Mutations in a nanobody designed against a Breoghania acyl carrier protein

The target was the acyl carrier protein of Breoghania sp.

Target sequence: MTEYSDPIVIDEFRTLAASILHIETGTIDIDKPLNEAGMNSIEIIDFIRQVERRYNIQIQPEKLTDFTLAGIAAAVPASARG

Starting nanobody (VHH), numbered sequentially along the chain: QVQLVESGGGLVQAGGSLRLACIASGRTSSIWVMAWFRQAPGKEREFVAAIFSILNEAYYGESVKGRFTISRDNAKNTVYLQMNRLKPEDTAVYFCAAGSDSSFDLSDPGDYDFWGQGTQVTVSS

The predicted pose of the binder on its target:
Amino acid sequence: MTEYSDPIVIDEFRTLAASILHIETGTIDIDKPLNEAGMNSIEIIDFIRQVERRYNIQIQPEKLTDFTLAGIAAAVPASARG
Amino acid sequence: QVQLVESGGGLVQAGGSLRLACIASGRTSSIWVMAWFRQAPGKEREFVAAIFSILNEAYYGESVKGRFTISRDNAKNTVYLQMNRLKPEDTAVYFCAAGSDSSFDLSDPGDYDFWGQGTQVTVSS
Repeated sequence: MTEYSDPIVIDEFRTLAASILHIETGTIDIDKPLNEAGMNSIEIIDFIRQVERRYNIQIQPEKLTDFTLAGIAAAVPASARG
Repeated sequence: QVQLVESGGGLVQAGGSLRLACIASGRTSSIWVMAWFRQAPGKEREFVAAIFSILNEAYYGESVKGRFTISRDNAKNTVYLQMNRLKPEDTAVYFCAAGSDSSFDLSDPGDYDFWGQGTQVTVSS
């Protein structure tokens, strides 16, 4: 988990999540599931698809065990971040 | 690619219940949403219900809300449609659909990449 928690990636994810939820970035808890933060499934998929485009990757839905920012960041391969 | 096979259709009296199943096979790990559509003779294909692979969150067409329940068994790559309090107007061919693309209007058949061949549901009065 922590091996994929790049501070730059997490900061980008906070900005994206805050934009989707129409809230301030500083209120985003990286360990709180996005659905508990107010996103429905469509918004979560939109978040993930924006991540996929940003890093030119394909995230498989079956590999996501939770929908926290930290969990989704862990699904981004280290090679895609370099 | 993904193959979808529906089952569970048949003849049922009004007020009765029926459960449809859709089994997905092939490259199913890329599927974000599975849905049911239906088409009655002389009508356009109508959105019935959808379920996302994440959170098992379900969405329903207005005409079936409260009567139909969509659910998913990830271990079997199977989606179910439990249809209760069936009416003659529910008579249609029911199609399973799956989408792997980023653009999703749940009610637009064009947003779904894969389709089954359909199963007939007939509700008699």

All structures and effects described here were predicted, and none was measured.

Design 1. Ile54 to Leu in CDR2 was combined with Ser102 to Asn in CDR3. Ile54 had packed against target Ser41, Ile44, Ile45 and Phe67, and Ser102 against target Arg49. The pair was a predicted downgrade to binding, so the starting nanobody remained the incumbent. The variant could not be placed confidently on the target. Leucine's different branching may have suited this largely nonpolar patch less well, although either mutation could have been responsible.

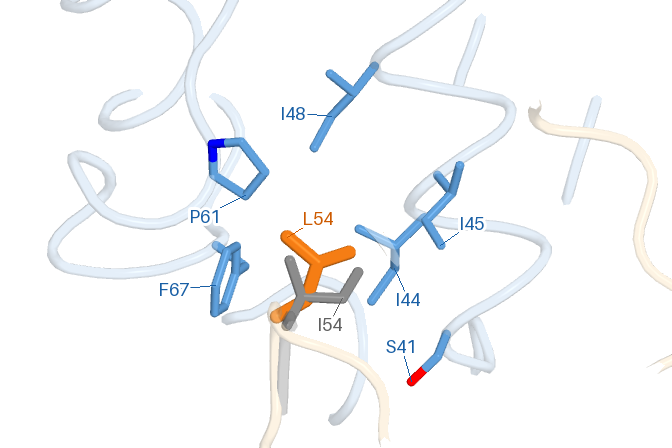
Ile54 to Leu, with the old side chain in gray, the new one in orange and target residues, including Ser41, Ile44, Ile45 and Phe67, in blue. Only one of the repeated predictions is pictured each time, with dashes for its possible hydrogen bonds; a bond that most other predictions lack is treated as absent in the text.

Design 2. CDR3 received Phe104 to Ala and Leu106 to Ile. Phe104 had rested on target Arg49, while Leu106 only grazed target Ile42. Under these mutations the predicted affinity hardly moved, and neither was kept. Neither new residue held a steady target contact, and binder Glu57 lost its packing against target Asn40. The aromatic ring at position 104 therefore appeared dispensable in this setting.

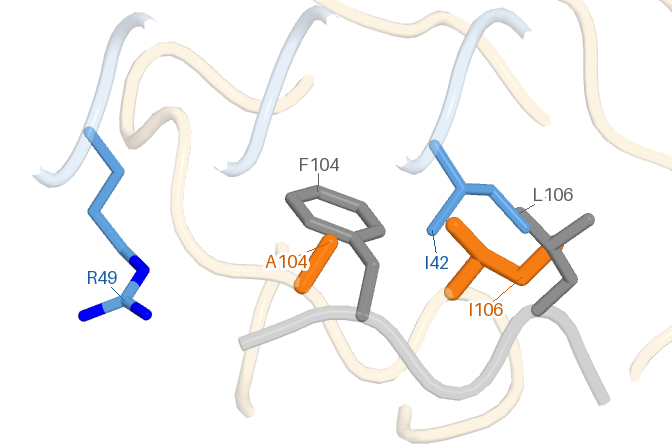
Phe104 to Ala and Leu106 to Ile, with target Ile42 and Arg49.

Design 3. Ser29 to Lys in CDR1 accompanied Phe104 to Glu. Ser29 had brushed target Gln60, Pro61 and Glu62, and Phe104 lay against target Arg49. Following these mutations the complex was predicted to be less stable, and the incumbent stood. No reliable binding geometry emerged. Each new charge was opposite to that of a nearby target residue, so simple charge matching did not explain the loss.

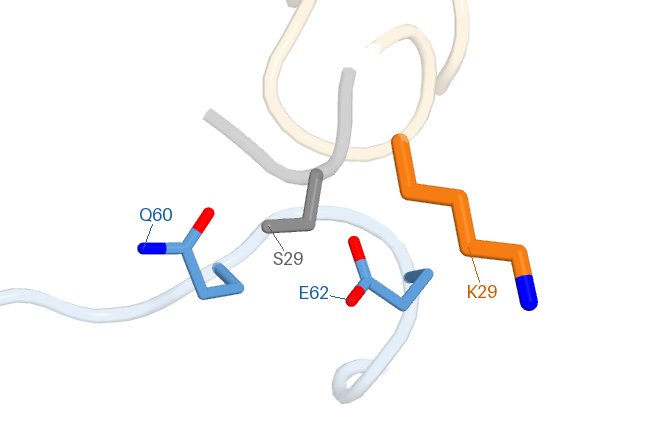
Ser29 to Lys, with target Gln60 and Glu62.

Design 4. Glu57 to Gln in CDR2 was paired with Ser102 to Glu. Glu57 had touched target Asn40 and Ser41, hydrogen bonding to the serine's backbone and side chain, while Ser102 met target Arg49. Against the incumbent, the pair was predicted to leave a poorer binder and was discarded. Its placement was uncertain. An amide accepts hydrogen bonds less strongly than a carboxylate, which may have mattered at position 57, but that mutation was not isolated.

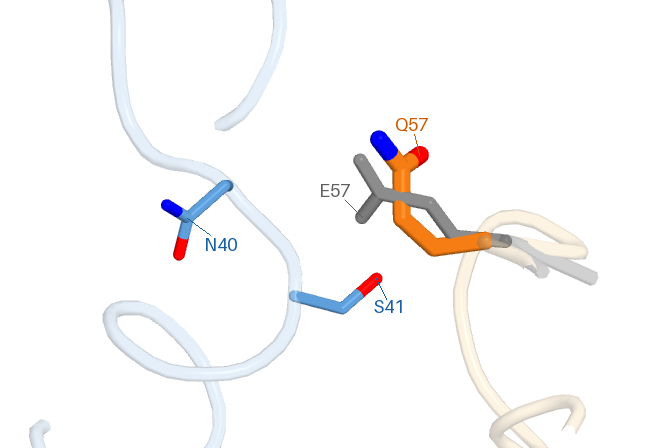
Glu57 to Gln, with target Asn40 and Ser41.

Design 5. Glu57 to Thr, made alone, replaced the same hydrogen-bonding partner of target Ser41. The variant was expected to bind less avidly than the incumbent and was not retained. Its contacts could not be assigned with confidence. Threonine, being shorter and uncharged, probably could not reproduce the carboxylate's hold on that serine.

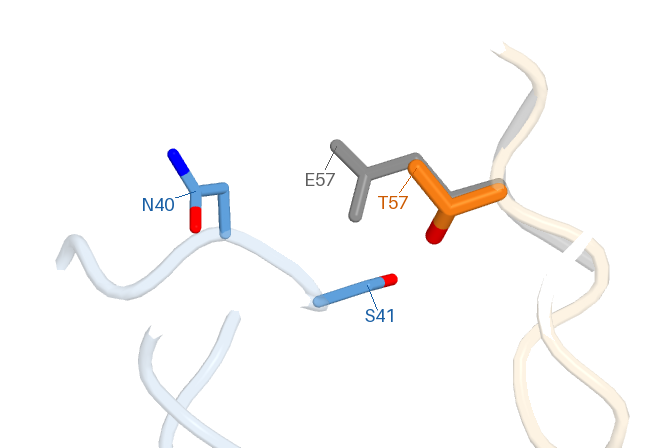
Glu57 to Thr laid onto the earlier design's pose, with target Asn40 and Ser41.

Design 6. CDR2 received Ile54 to Phe and Tyr59 to Glu. Ile54 had sat among target Ser41, Ile44, Ile45 and Phe67, and Tyr59 against target Ile42. The pair amounted to a computed downgrade to binding and was dropped. No dependable arrangement of the complex was found. Crowding by the larger ring and a charge beside the nonpolar target Ile42 were both plausible causes.

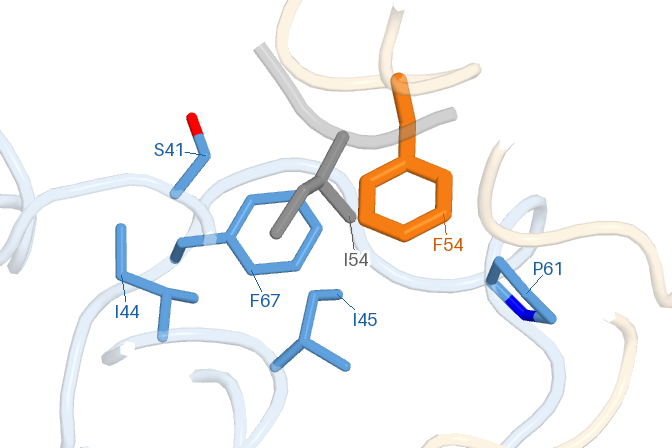
Ile54 to Phe, with target Ser41, Ile44, Ile45, Pro61 and Phe67.

Design 7. Phe52 to Ala removed a CDR2 ring that had contacted target Ser41, Ile42 and Ile45. Under this mutation the computed affinity stayed about level, and the incumbent was kept. The contacts did not explain why losing so large a side chain was tolerated. Because the variant could not be positioned reliably, it gave only weak evidence that the ring was unnecessary.

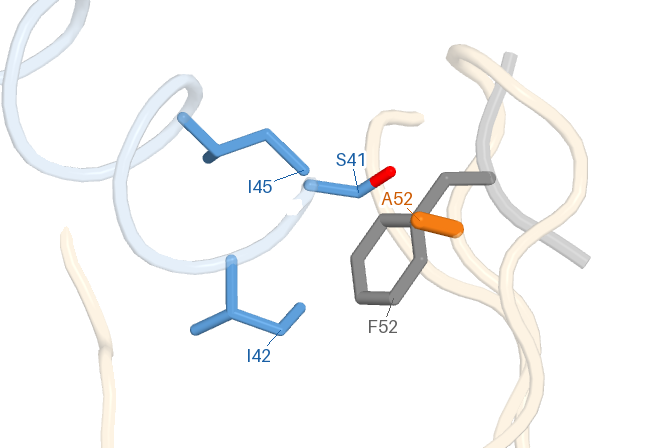
Phe52 to Ala, with target Ser41, Ile42 and Ile45.

Design 8. Leu55 to Phe in CDR2 was combined with Phe104 to Tyr. Leu55 had leaned on target Asn35 and Phe67, and Phe104 on target Arg49. Following these mutations the modelled complex was less stable, and both were set aside. The new contacts were unresolved. A rigid ring may have fitted poorly at position 55, though an effect of the added hydroxyl at position 104 could not be excluded.

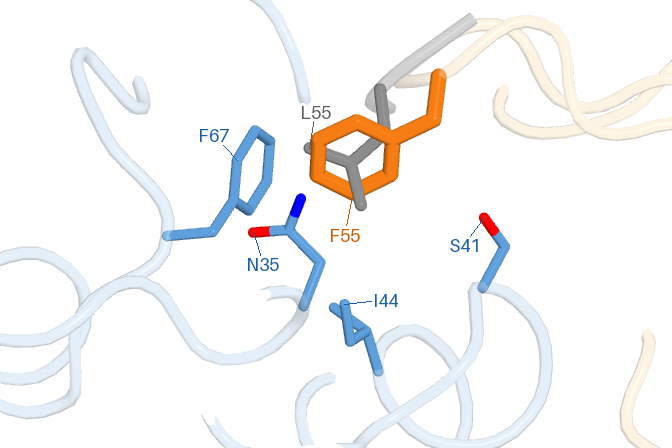
Leu55 to Phe, with target Asn35, Ser41, Ile44 and Phe67.

Design 9. Ser102 to Thr added a methyl group to a CDR3 residue that had touched target Arg49. Against the incumbent, this mutation was predicted to make a better binder, and it was carried forward. Thr102 packed against target Ile45 as well as Arg49 and formed a hydrogen bond to target Glu52. The methyl group probably supplied nonpolar contact while helping to orient the hydroxyl toward the carboxylate.

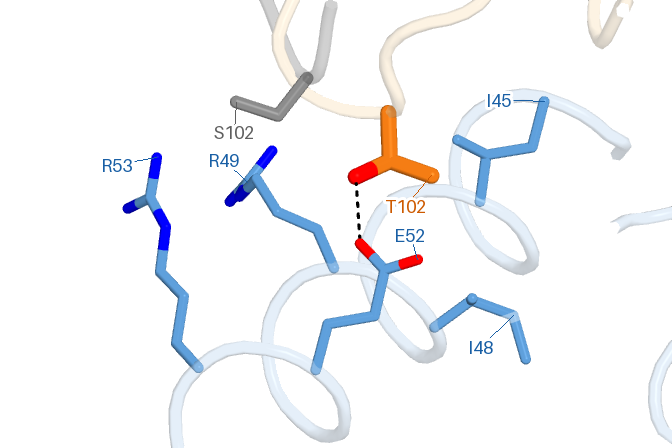
Ser102 to Thr, with target Ile45, Ile48, Arg49, Glu52 and Arg53.

Design 10. CDR1 received Ser29 to Tyr and Ser30 to Lys. In the new incumbent, Ser29 was hydrogen bonded to target Glu62, and Ser30 lightly touched target Pro61. The variant was expected to bind far less avidly than the incumbent and was rejected. It adopted no convincing bound orientation. Larger side chains may have disrupted the loop's close approach to target Glu62.

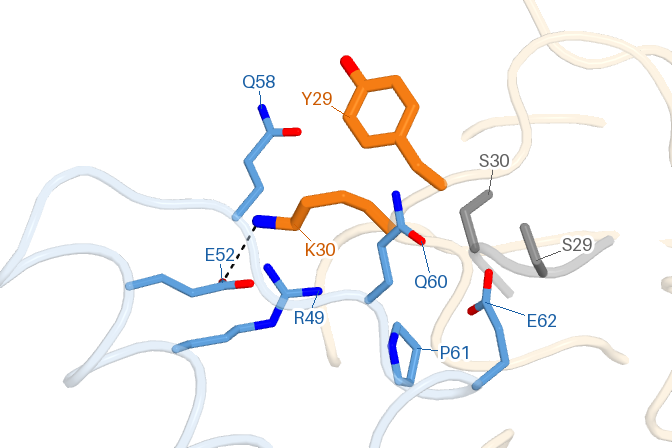
Ser29 to Tyr and Ser30 to Lys, with target residues including Gln60, Pro61 and Glu62.

Design 11. Leu55 to Lys altered a CDR2 residue that lay against target Asn35 in the incumbent. This single mutation was a large predicted downgrade to binding, and leucine was retained. No trustworthy model of the complex resulted. Because Leu55 had also reached target Phe67 in the starting design, a likely reason was the cost of bringing a charge into a partly nonpolar site.

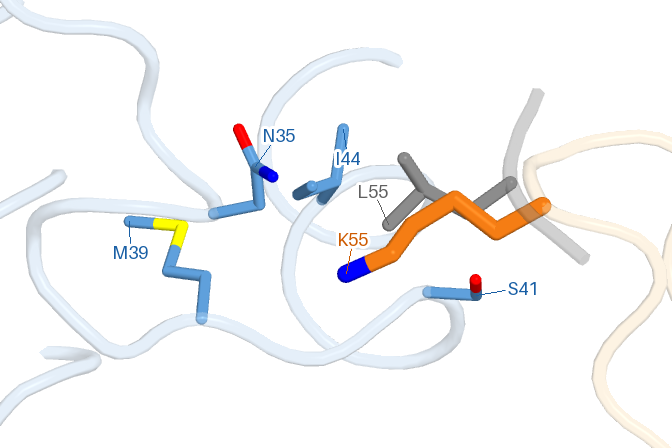
Leu55 to Lys, with target Asn35, Met39, Ser41 and Ile44.

Design 12. Tyr59 to Phe was paired with Thr102 to Asn. Tyr59 had contacted target Ile42, while Thr102 met target Ile45 and Arg49 and hydrogen bonded to Glu52. Under these mutations the predicted affinity moved sharply downward, leaving the incumbent in place. The binding mode was uncertain. Loss of threonine's compact, branched shape was a plausible cause, but removal of the tyrosine hydroxyl could also have contributed.

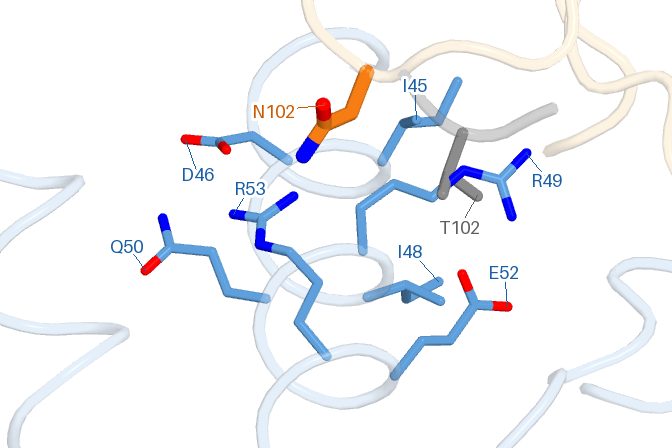
Thr102 to Asn, with target residues including Ile45, Arg49 and Glu52.

Design 13. Ser29 to Lys was combined with Ile31 to Trp in CDR1. Ser29 had hydrogen bonded to target Glu62, and Ile31 skimmed target Pro61. Following these mutations the complex was predicted to be much less stable, and neither was adopted. No well-defined interface was obtained. Lys29 had now appeared in two weaker designs, suggesting that it substituted poorly for serine, although the bulky tryptophan offered another explanation here.

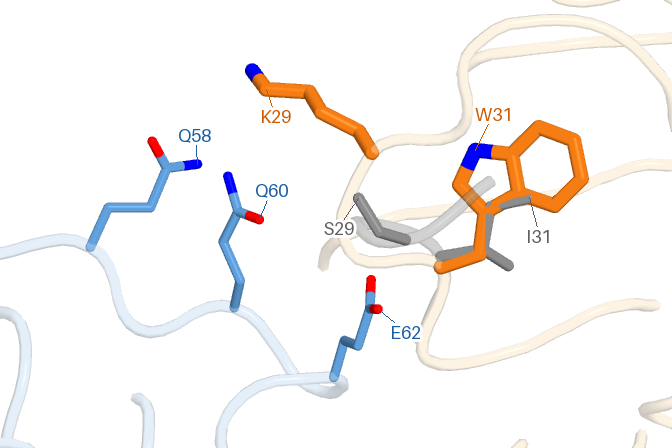
Ser29 to Lys and Ile31 to Trp laid onto the earlier design's pose, with target Gln58, Gln60 and Glu62.

Design 14. CDR3 received Asp101 to Thr and Ser103 to Asp. Asp101 had made no lasting target contact, and Ser103 only just reached target Arg49 and Arg53. Against the incumbent, the pair was predicted to yield a better binder, and both mutations were kept. Asp103 packed against target Arg49 and formed a salt bridge with Arg53, whereas Thr101 gained no steady partner. Moving the negative charge toward these arginines probably helped, though the mutations were not tested separately.

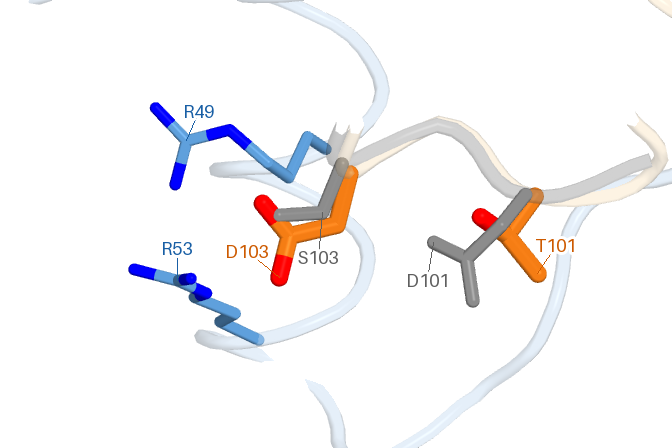
Asp101 to Thr and Ser103 to Asp, with target Arg49 and Arg53.

Design 15. Leu55 to Thr and Glu57 to His were made together in CDR2. Leu55 had touched target Asn35 and Phe67, while Glu57 lay against target Asn40 and hydrogen bonded to Ser41. The variant was predicted to bind far less avidly than the incumbent and was discarded. It could not be seated reliably on the target. Reduced nonpolar packing and loss of the carboxylate were both consistent with earlier results at these positions.

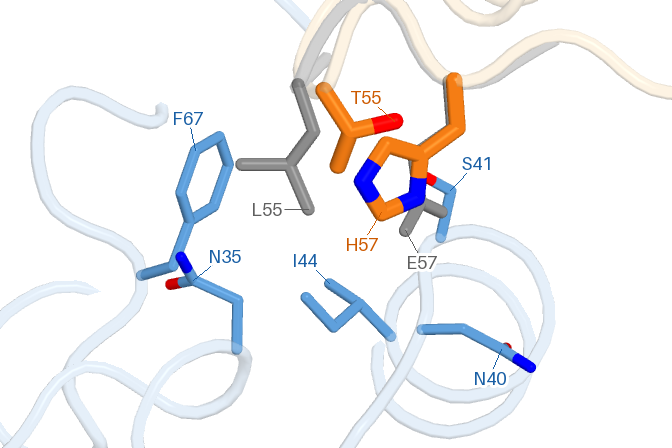
Leu55 to Thr and Glu57 to His laid onto the earlier design's pose, with target Asn35, Asn40, Ser41, Ile44 and Phe67.

Design 16. Phe52 to Leu and Tyr59 to Ser replaced two CDR2 rings. Phe52 had covered target Ser41, Ile42 and Ile45, and Tyr59 also met target Ile42. The pair was a large computed downgrade to binding and was not kept. The new contacts remained undefined. Since alanine had been roughly neutral at position 52, the loss more likely reflected Ser59, or the removal of both rings at once.

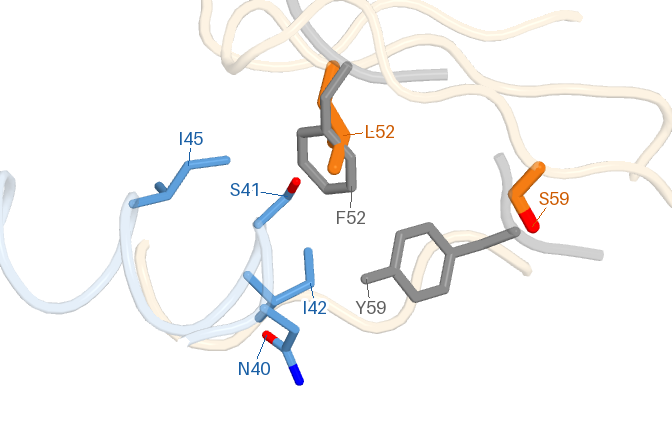
Phe52 to Leu and Tyr59 to Ser, with target Asn40, Ser41, Ile42 and Ile45.

Design 17. Asp108 to Ile changed a CDR3 residue that had no persistent contact with the target. Under this mutation the predicted affinity was essentially unmoved, and aspartate stayed. Ile108 also made no steady contact, which probably explained why exchanging a charge for a hydrophobic group mattered so little.

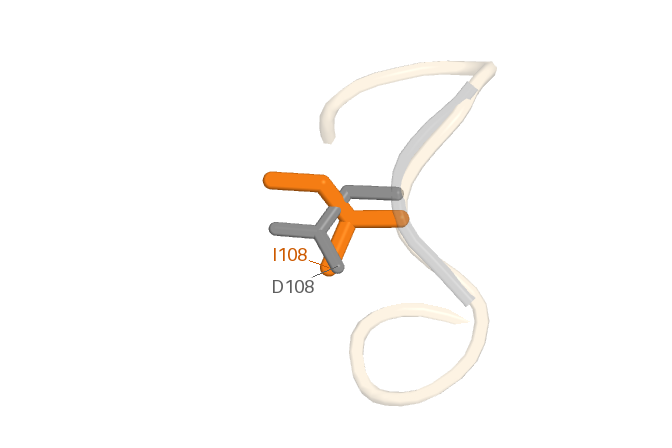
Asp108 to Ile, with no target residue close enough to be drawn.

Design 18. Tyr59 to Asn accompanied Thr102 to Ala. Tyr59 had rested on target Ile42, while Thr102 by now contacted target Ile45, Ile48, Arg49 and Glu52, hydrogen bonding to the glutamate. Following these mutations the modelled complex was far less stable, and the incumbent stood. No clear bound structure emerged. Alanine lacked the threonine hydroxyl and asparagine lacked the tyrosine ring, so either loss, or both, may have weakened the interface.

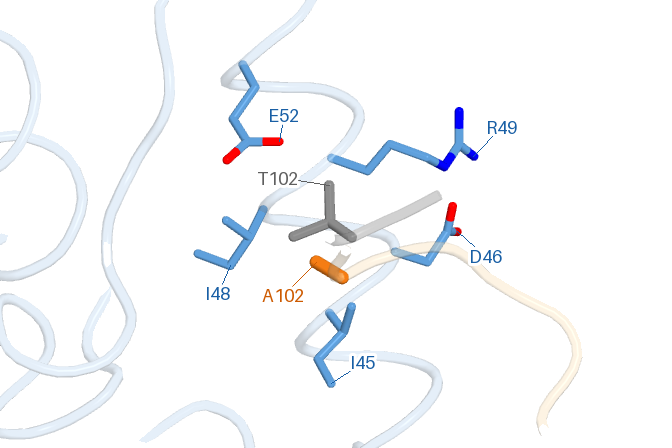
Thr102 to Ala laid onto the earlier design's pose, with target Ile45, Asp46, Ile48, Arg49 and Glu52.

Design 19. CDR3 received Gly99 to Ile and Asp105 to Glu, at positions that had not engaged the target consistently. Against the incumbent, the pair was predicted to produce a better binder, and both mutations were adopted. Neither new residue held a steady target contact, so direct interactions did not explain the gain. Replacing the flexible glycine may have steadied the loop, but this was conjecture, and Glu105 could also have contributed.

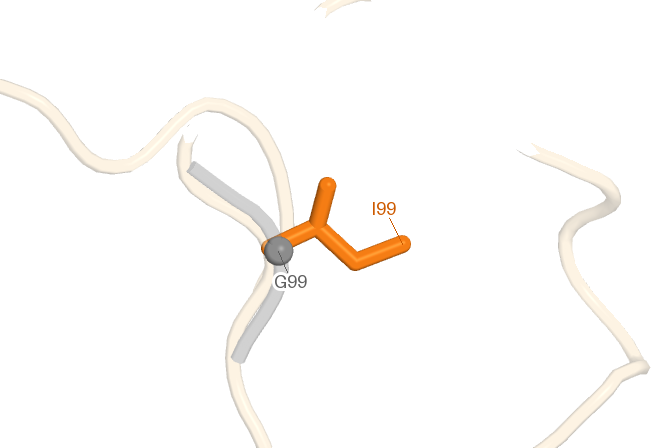
Gly99 to Ile, with no target residue near enough to be shown.

Design 19 was the best overall, carrying Gly99 to Ile, Asp101 to Thr, Ser102 to Thr, Ser103 to Asp and Asp105 to Glu, all in CDR3. It was predicted to bind far better than the starting nanobody, and its interface was modelled with moderate confidence.

Final sequence: QVQLVESGGGLVQAGGSLRLACIASGRTSSIWVMAWFRQAPGKEREFVAAIFSILNEAYYGESVKGRFTISRDNAKNTVYLQMNRLKPEDTAVYFCAAISTTDFELSDPGDYDFWGQGTQVTVSS

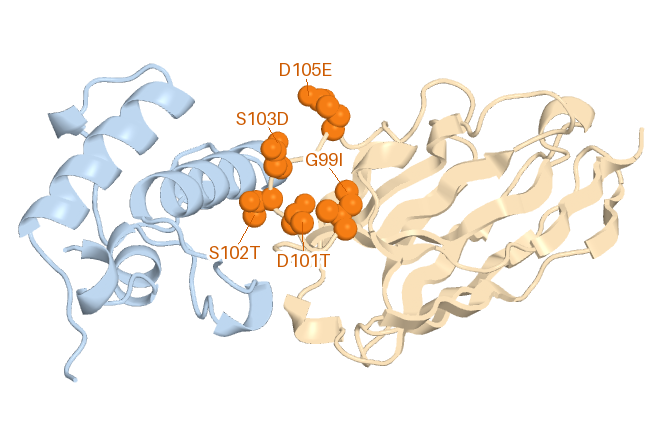
The whole final complex, with the target in pale blue, the binder in pale orange and side chains that differ from the start as orange spheres.

The predictions favored a binder that covered the target's nonpolar surface around Ile45 with hydrophobic side chains. In the final model, binder Ile54 met target Ser41, Ile44, Ile45 and Phe67, binder Leu55 met target Asn35 and Phe67, and binder Tyr59 met target Ile42. Binder Trp32, which was never mutated, lay against target Ile45, Ile48, Pro61 and Leu64. Binder Phe52 and Phe104 also touched target Ile45, although earlier designs had tolerated alanine at either position, less certainly at 52.

Around this surface, the predictions favored closely matched polar groups on the binder: glutamate at 57 for target Ser41, threonine at 102 for target Glu52 and, more tentatively, serine at 29 for target Glu62. Aspartate at 103 appeared to suit the neighboring target arginines, though the final model kept its packing on Arg49 without the salt bridge to Arg53. Binder Ile99 and Glu105 were favored as a pair despite lacking steady target contacts. Single mutations gave the clearest support for Thr102 and for avoiding lysine at 55 and threonine at 57. Paired mutations argued less directly against bulky residues at binder positions 29 to 31 and against replacing Ile54 or Tyr59.